# Mutations at an antibody interface with a Moraxella atlantae deaminase

The target is a deaminase from Moraxella atlantae: MNFMQYAYEVSKQSTCLKRRVGCVVVKDNIVISIGFNHGYDEVCHCDMNNKNPHVLHAEEMALKDIDSADSIYVTYKPCDKCMLIIQSKGIKNVYYK

The starting Fv, with VH and VL each numbered sequentially: VH: QVQLVQSGAEVKKPGSSVKVSCKASGGTLRNYVISWVRQAPGQGLEWMGWILQFINAANYAQKFQGRVIITADESSNTAYMELNSLKSEDTAVYYCAKNSGRSLGGGSTPLESYIDIWGQGTMVTVSS VL: DIVLTQTPLSLPVSLGDQASISCRSSQSLLKSNGNNYLHWYLQKPGQSPKLLIYKASNRFSGVPDRFSGSGSGTDFTLKISRVEAEDLGVYFCSQSGVKYPYTFGAGTKLELK

A model of the two together, with the target as the first chain:
């Protein structure tokens, strides 16, 4: 089982123009959540500076309904805000490309 | 509305395998999590596992780990459950079922989804 | 595994009665988002299960308003305000959304006296 490869496959669902980010959350070697970056609108115009207020990060999507997990796999380094969210869920193992 | 239609009843000998199909219509399997649940005669319901087809990720209940293989074929819009090394206690009705929401949308996660649409069931009888 | 204990296992009724079915969970089903991940299904004889109530209290599409769900944490109740003939069958509670594997209660058979 290659969880980073699963995160990569999830990233293909992002419609963001500059960087497509995928994320999987794992507990007991089971994928319990997934996320990809996207906008609130039907059309996502995410850019690399993340200044579009309508962009939801892959980690935010994946973690919004999670109480706890063992690890998280993300196709791009989490920002500081997302790292705080990850820590708040008790996740000890953070893997990224 | 999504509908799930399963393959017909099967009679199997102990030690053999069975592969039950579950064809979806009214929606694309790629967009949904498909669970498999069984019910022995006169008994309750037992979740076996699910598949998230678009990343080829399957989760199995520990009881079935090593004996069950859950797969899907996007081109035929069909999910499959294969149970190996059959025993008489595997005699049951096997259901495929759609988890709620879309696998990639709506803010739902595979863990948090609930089963909303069930196939008609497939009776598998294991006898010598 | 999360164990769900249903009471009663058999519930004889007359048509028009109020019916109440309890489901107790070995672990809390309340998550930090405020949702209770307990669901109710009805299985009529010879049929597959059908979803009635999801997340403790939400009626699924097409389910009559005489069905209601309540409870939080470990204790949940399904009520039928006035039982009709089409309501007869076996009721299951189920958890999905808290822990794998998904689990089901043993069922409550709602049957005529």
């Amino acid at each position: 089982m290659n969880f980073m490869q699963y995160a990569y496959e999830v990233s293909k669902q992002s419609t963001c123009l500059k960087r497509r980010v995928g994320c999987v959350v794992v507990k007991d070697n089971i994928v319990i959540s997934i996320g990809f970056n996207h906008g609130y609108d039907e059309v996502c115009h995410c850019d690399m500076n993340n200044k579009n207020p309508h962009v939801l990060h892959a980690e935010e999507m994946a973690l919004k309904d999670i109480d706890s997990a063992d690890s998280i796999y993300v196709t791009y380094k989490p920002c500081d805000k997302c790292m705080l969210i990850i820590q708040s869920k008790g996740i000890k193992n953070v893997y990224y490309k | 509305q999504v509908q799930l239609v399963q393959s017909g009843a099967e009679v199997k000998k102990p030690g053999s395998s069975v592969k039950v199909s579950c064809k979806a219509s009214g929606g694309t399997l790629r967009n949904y999590v498909i669970s498999w649940v069984r019910q022995a005669p006169g008994q309750g319901l037992e979740w076996m596992g699910w598949i998230l087809q678009f990343i080829n990720a399957a989760n199995y209940a520990q009881k079935f780990q090593g004996r069950v293989i859950i797969t899907a074929d996007e081109s035929s819009n069909t999910a499959y459950m294969e149970l190996n090394s059959l025993k008489s206690e595997d005699t049951a009705v096997y259901y495929c079922a759609k988890n709620s929401g879309r696998s990639l949308g709506g803010g739902s996660t595979p863990l948090e989804s609930y089963i909303d649409i069930w196939g008609q069931g497939t009776m598998v009888t294991v006898s010598s | 595994d999360i164990v769900l204990t249903q009471t009663p296992l058999s519930l004889p009724v007359s048509l028009g009665d109020q019916a109440s079915i309890s489901c107790r969970s070995s672990q809390s089903l309340l998550k930090s988002n405020g949702n209770n991940y307990l669901h109710w299904y009805l299985q009529k004889p010879g049929q597959s299960p059908k979803l009635l109530i999801y997340k403790a209290s939400n009626r699924f599409s097409g389910v009559p308003d005489r069905f209601s769900g309540s409870g939080s944490g470990t204790d949940f109740t399904l009520k039928i305000s006035r039982v009709e003939a089409e309501d007869l069958g076996v009721y299951f509670c189920s958890q999905s959304g808290v822990k794998y594997p998904y689990t089901f209660g043993a069922g409550t058979k709602l049957e005529l006296k």

All structures and binding outcomes here are computational predictions, and none has been measured.

## CDR-H3 and the surrounding loops

The first mutant combines L to I at VH position 52, L to F at VH position 111 and Y to I at VL position 100. VH L52 grazes target I34, VH L111 rests on target I32, and VL Y100 lies against target I30 and I32. From what the model says, the set likely has little effect on binding, and the starting design remains the current lead. The pose shifts and none of the new residues makes firm contact, though VL Y37 gains a hydrogen bond to target D65 that may compensate.

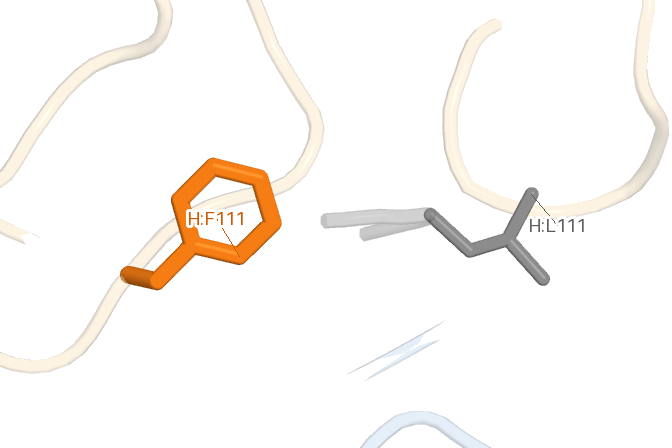
L to F at VH position 111, with the old binder laid onto the new pose and no target residue near enough to draw; close-ups show old side chains gray, new ones orange and target residues blue. Only one of the repeated predictions is pictured each time, with dashes for its possible hydrogen bonds; the text counts only contacts that most of the models share.

The next mutation is P to L at VH position 110, where proline only skims target strand residues I32, S33 and I34. The predicted effect is favorable, and this mutant becomes the current lead. In a shifted pose, L110 meets target F36 and M61, while VH N31 and S108 hydrogen-bond to target Q13. Leucine probably helps by reaching nonpolar surface and freeing a backbone that proline constrains.

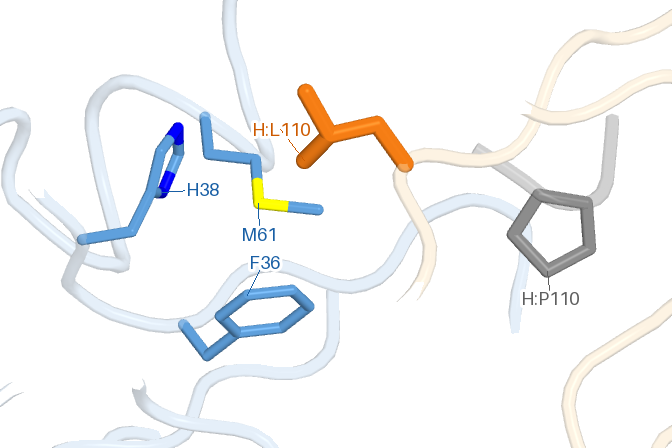
P to L at VH position 110 near target F36, H38 and M61, with the old binder laid onto the new pose.

N to D at VH position 56 is then paired with S to R at VL position 32 and N to G at VL position 33. VH N56 brushes target Y6, while VL S32 and N33 hydrogen-bond to target D67 and D65, respectively. Against the target, the combination makes for a worse predicted binder and is dropped. The pose moves, and D56 still only brushes Y6. R32 forms a salt bridge with D67 but approaches the like-charged target K89, and G33 loses the bond to D65. Either could contribute.

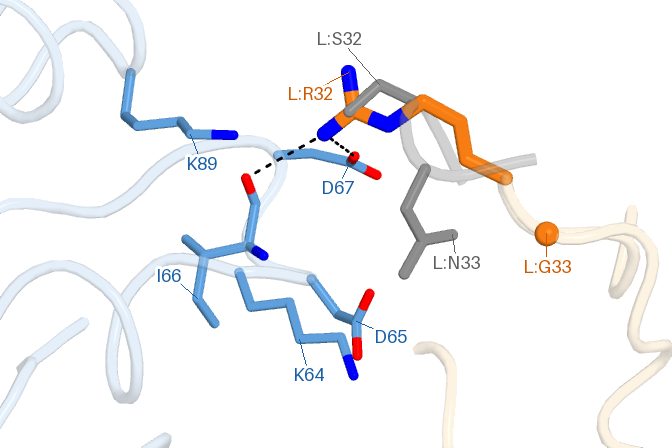
S to R at VL position 32 and N to G at VL position 33, with target K64, D65, I66, D67 and K89.

Another mutant carries three VH mutations: I to W at position 55, G to S at position 107 and T to V at position 109. I55 sits against target helix residues E9 and V10, G107 lightly touches target Q13, and T109 lightly touches Q13 and F36. The model says these likely diminish binding greatly, and they are discarded. It cannot place the binder reliably, so no contacts explain the loss.

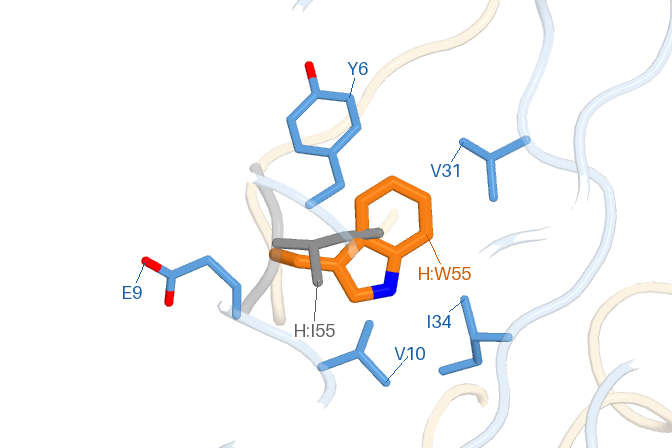
I to W at VH position 55, with target Y6, E9, V10, V31 and I34.

## CDR-L1 and CDR-H2

K to L at VL position 31 replaces a lysine that hydrogen-bonds to the backbone of target D65 and leans on target D67. The computed effect is favorable, making this the current lead. L31 lies against both aspartates. Although this target loop is acidic, the lysine had no salt bridge there, and leucine may cover it at a lower cost in shedding water.

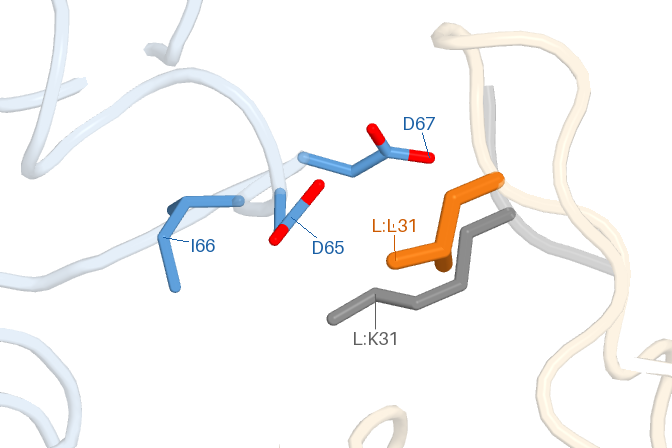
K to L at VL position 31, with target D65, I66 and D67.

F to M at VH position 54 alters a ring that contacts target E9, V10, Q13 and I34. The result is an essentially unchanged predicted binder, and F54 stays. Methionine keeps all of these but E9, which gains a salt bridge with VH R30. A flexible nonpolar chain apparently substitutes adequately for the ring.

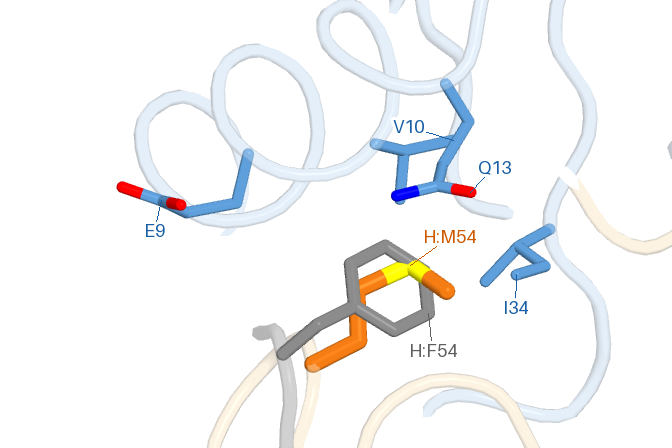
F to M at VH position 54, with target E9, V10, Q13 and I34.

## CDR-H3 and adjacent contacts

S to L at VH position 108 replaces a serine that hydrogen-bonds to the backbone of target Q13 and nestles against Q13 and F36. According to the model, this likely diminishes binding sharply, and the current lead stands. Leucine touches target Q13, T15, F36 and H38, but the hydrogen bond disappears and VH L104 leaves F36. In this pose, the site seems to suit a small polar residue.

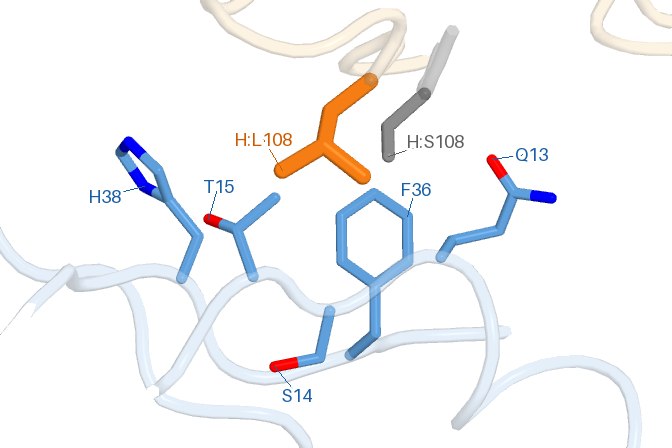
S to L at VH position 108, with target Q13, S14, T15, F36 and H38.

The following mutant joins S to L at VH position 108 with E to L at VH position 112. S108 has the contacts just described, and E112 has no stable target partner. The predicted effect of the pair is favorable, and both enter the current lead. The pose changes: the L108 backbone hydrogen-bonds to target S33 and I34, its side chain rests on I34, and VH G106 pairs backbone to backbone with target F36. L112 lies against target D65.

Because L108 alone is predicted to be harmful, the mutation at 112 evidently makes the difference, though it is not tested by itself. Removing a negative charge near D65 plausibly lets the loop settle along the target strand, giving L108 a different environment.

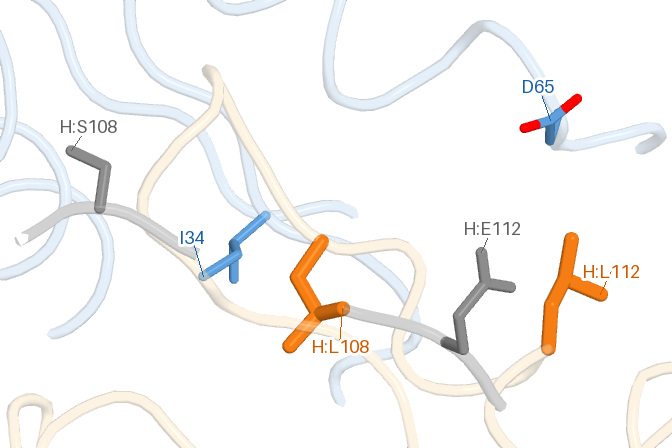
S to L at VH position 108 and E to L at VH position 112 near target I34 and D65, with the old binder laid onto the new pose.

F to M at VH position 54 is tested again in this pose, where F54 contacts target Q13 and I34. Predicted binding is about the same, and the mutation is not kept. Methionine retains both contacts, again suggesting that the ring is dispensable.

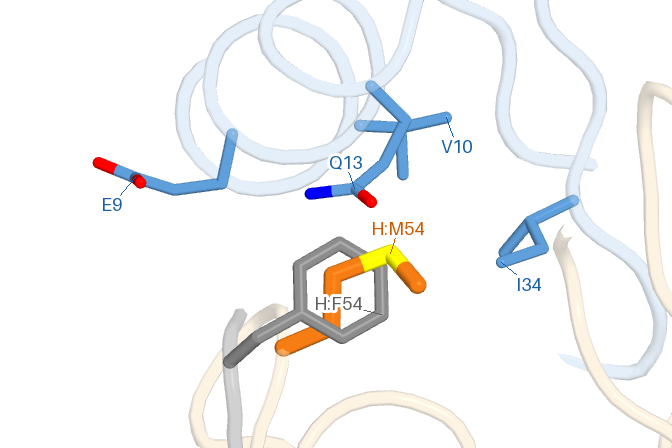
F to M at VH position 54, with target E9, V10, Q13 and I34.

Y to V at VL position 100 shrinks a CDR-L3 residue resting on target I30. From what the model says, it likely has little effect, so Y100 remains. Valine still reaches I30, and a modest nonpolar contact appears sufficient.

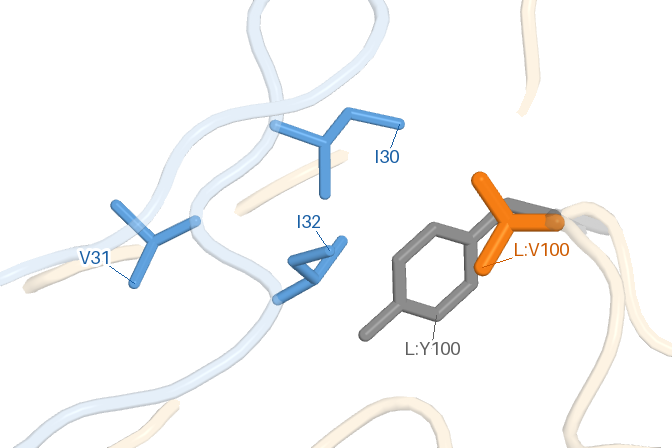
Y to V at VL position 100, with target I30, V31 and I32.

G to L at VH position 107 adds a side chain where glycine passes close to target I34, G35, F36 and M61. The modelled effect is strongly detrimental, and glycine stays. Leucine reaches target M61 and K64, but the backbone bond between VH G106 and F36 breaks. The loop probably needs glycine's size or flexibility to hug the strand, consistent with the earlier poor prediction for the mutant containing S107.

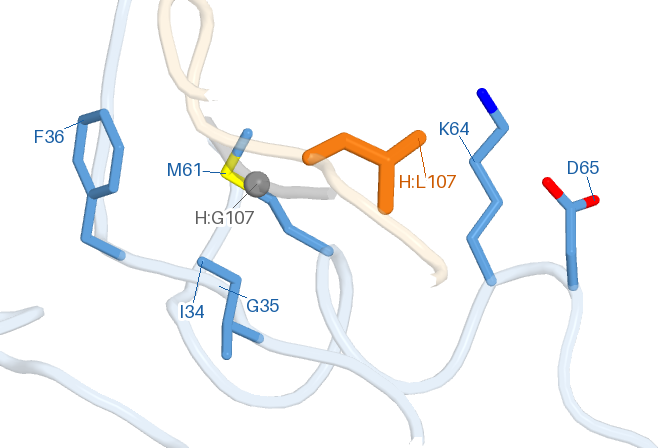
G to L at VH position 107, with target I34, G35, F36, M61, K64 and D65.

## CDR-H2 with other VH sites

Three VH mutations come together next: N to D at position 56, A to L at position 57 and L to F at position 104. N56 grazes target Y6, A57 sits against it, and L104 grazes target F36. The set makes for a better predicted binder, and all three join the current lead. L57 spans target Y6 and V31, while D56 and F104 stay marginal. The added nonpolar contact is a plausible explanation, but no mutant isolates it.

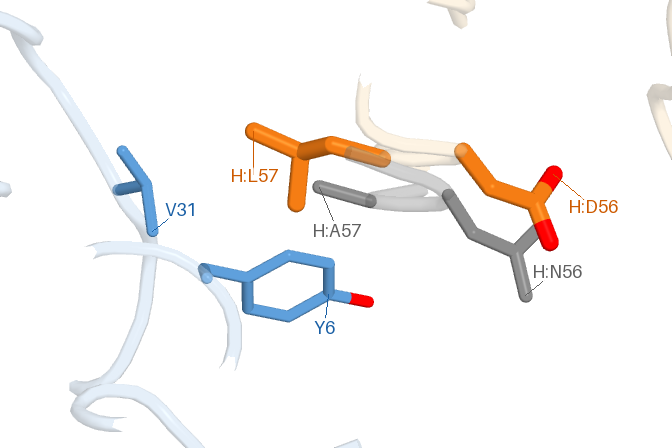
A to L at VH position 57 and N to D at VH position 56, with target Y6 and V31.

A further VH mutant combines T to S at position 28, F to M at position 54 and S to A at position 113. Only F54 has steady target contacts, with Q13 and I34. The model says the set likely diminishes binding, and it is dropped. M54 loses I34, while S28 and A113 form no lasting contacts. Since M54 alone was predicted to be neutral twice, the other mutations or the changed background may be involved.

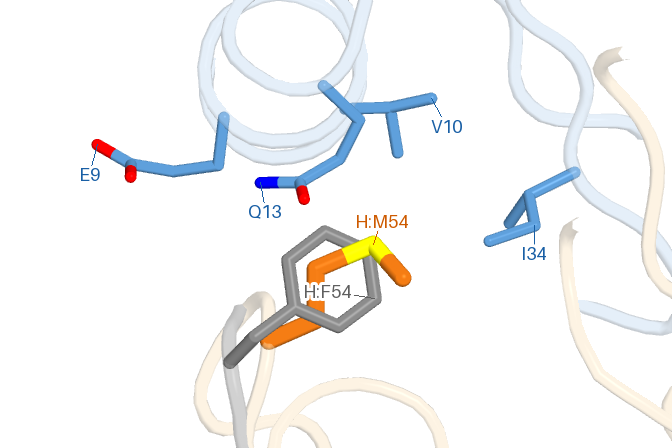
F to M at VH position 54, with target E9, V10, Q13 and I34.

## CDR-H3 and its flanking loops

L to R at VH position 108 replaces the leucine that rests on target I34 and bonds through its backbone to S33 and I34. The predicted effect is detrimental, so leucine stays. Arginine preserves the backbone bonds but loses the side-chain contact, and VL N33 loses its bond to target D65. A charged chain seems a poor partner for the nonpolar I34.

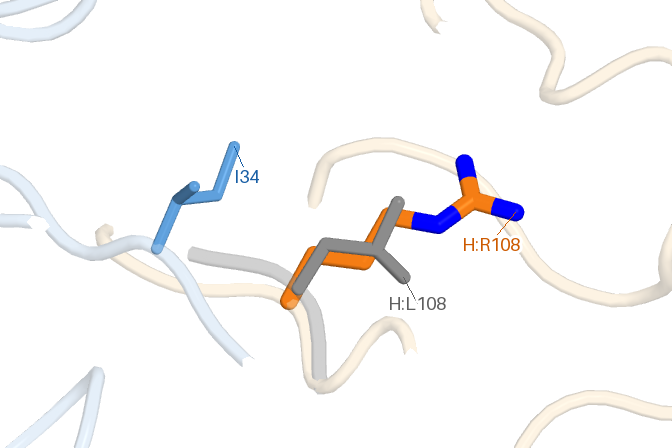
L to R at VH position 108, with target I34.

Q to L at VH position 53 is paired with L to I at VH position 108. Q53 has no steady target contact, and L108 engages target S33 and I34. The pair gives a practically unchanged predicted binder and is not adopted. L53 remains unengaged, and I108 reproduces leucine's contacts, suggesting that either branched nonpolar residue fits.

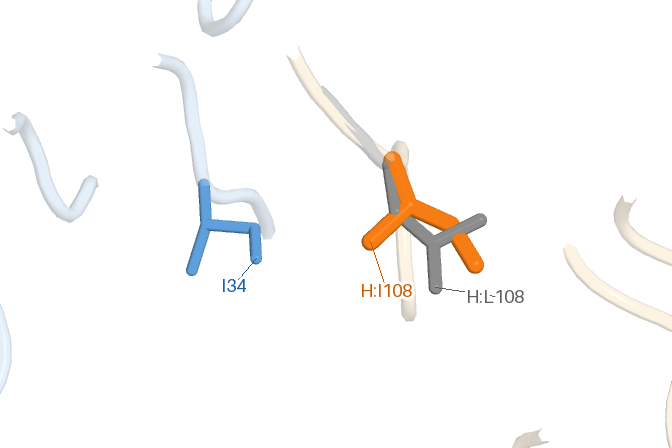
L to I at VH position 108, with target I34.

S to N at VH position 100 changes a CDR-H3 residue with no consistent target partner. By the model's account, it likely leaves binding about the same, and S100 stays. Asparagine finds no partner either, which probably explains the result.

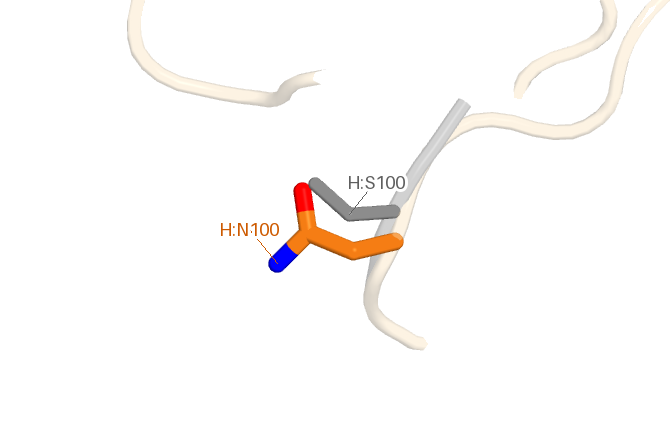
S to N at VH position 100, with no target residue near enough to draw.

S to R at VL position 32, now alone, replaces a serine that hydrogen-bonds to target D67 through backbone and side chain. The computed effect is roughly neutral, and serine is retained. Arginine also hydrogen-bonds to D67 and lies against it, without a salt bridge. This tolerance hints that losing VL N33 mattered in the earlier triple mutant, although the pose differed there.

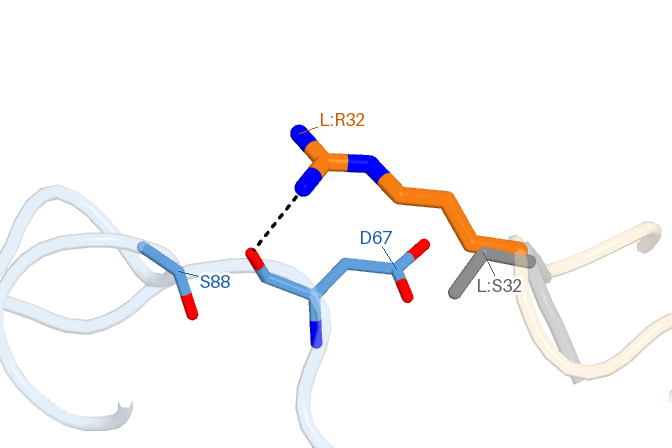
S to R at VL position 32, with target D67 and S88.

The next VH mutant combines F to L at position 54, G to L at position 107 and L to Y at position 110. F54 contacts target Q13 and I34, and G107 skims the strand. L110 rests on target I32 and S33 and pairs with the I32 backbone. Together they make for a much worse predicted binder and are discarded. The pose shifts, L54 loses I34, L107 only grazes F36, and Y110 only grazes target M61 and K64. The backbone bonds from VH positions 106, 108 and 110 vanish. L107 alone could account for a large loss, so the roles of the other two remain unclear.

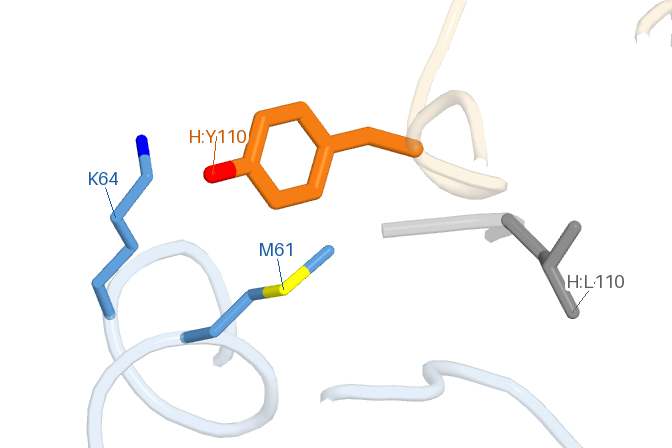
L to Y at VH position 110 near target M61 and K64, with the old binder laid onto the new pose.

## The resulting interface

The best design overall carries VH D56, L57, F104, L108, L110 and L112 with VL L31: VH: QVQLVQSGAEVKKPGSSVKVSCKASGGTLRNYVISWVRQAPGQGLEWMGWILQFIDLANYAQKFQGRVIITADESSNTAYMELNSLKSEDTAVYYCAKNSGRSFGGGLTLLLSYIDIWGQGTMVTVSS VL: DIVLTQTPLSLPVSLGDQASISCRSSQSLLLSNGNNYLHWYLQKPGQSPKLLIYKASNRFSGVPDRFSGSGSGTDFTLKISRVEAEDLGVYFCSQSGVKYPYTFGAGTKLELK

It is predicted to bind far better than the starting design, and its interface is modelled with confidence.

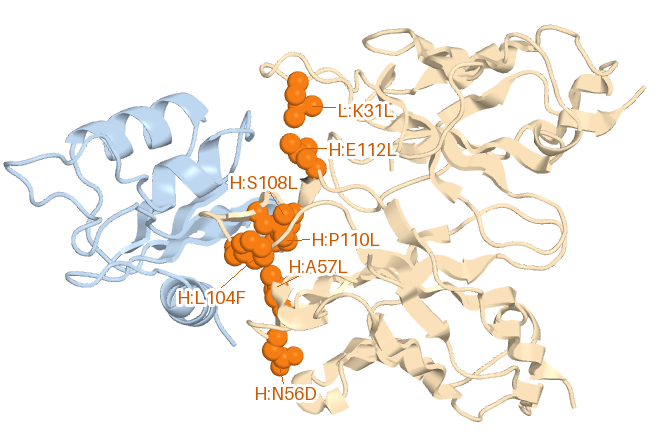
The final complex, with the target pale blue, the binder pale orange and side chains that differ from the start as orange spheres.

The predictions favor a CDR-H3 that runs along the target strand from I32 to F36, held by backbone hydrogen bonds from VH positions 106, 108, 110 and 111. They favor glycine at 107, leucine at 110 and 111, and leucine or isoleucine at 108, provided that 112, beside target D65, is leucine rather than glutamate.

On one flank, they favor nonpolar side chains at VH positions 54, 55 and 57, covering target Y6, E9, V10, Q13, V31 and I34. On the other, they favor leucine at VL position 31 and hydrogen-bonding residues at VL positions 32 and 33, facing target D67 and D65. Tyrosine or valine at VL position 100 serves for target I30.

The predictions argue against bulk at VH position 107, arginine at 108, proline at 110, and extra side-chain contact gained at the expense of backbone pairing with the strand.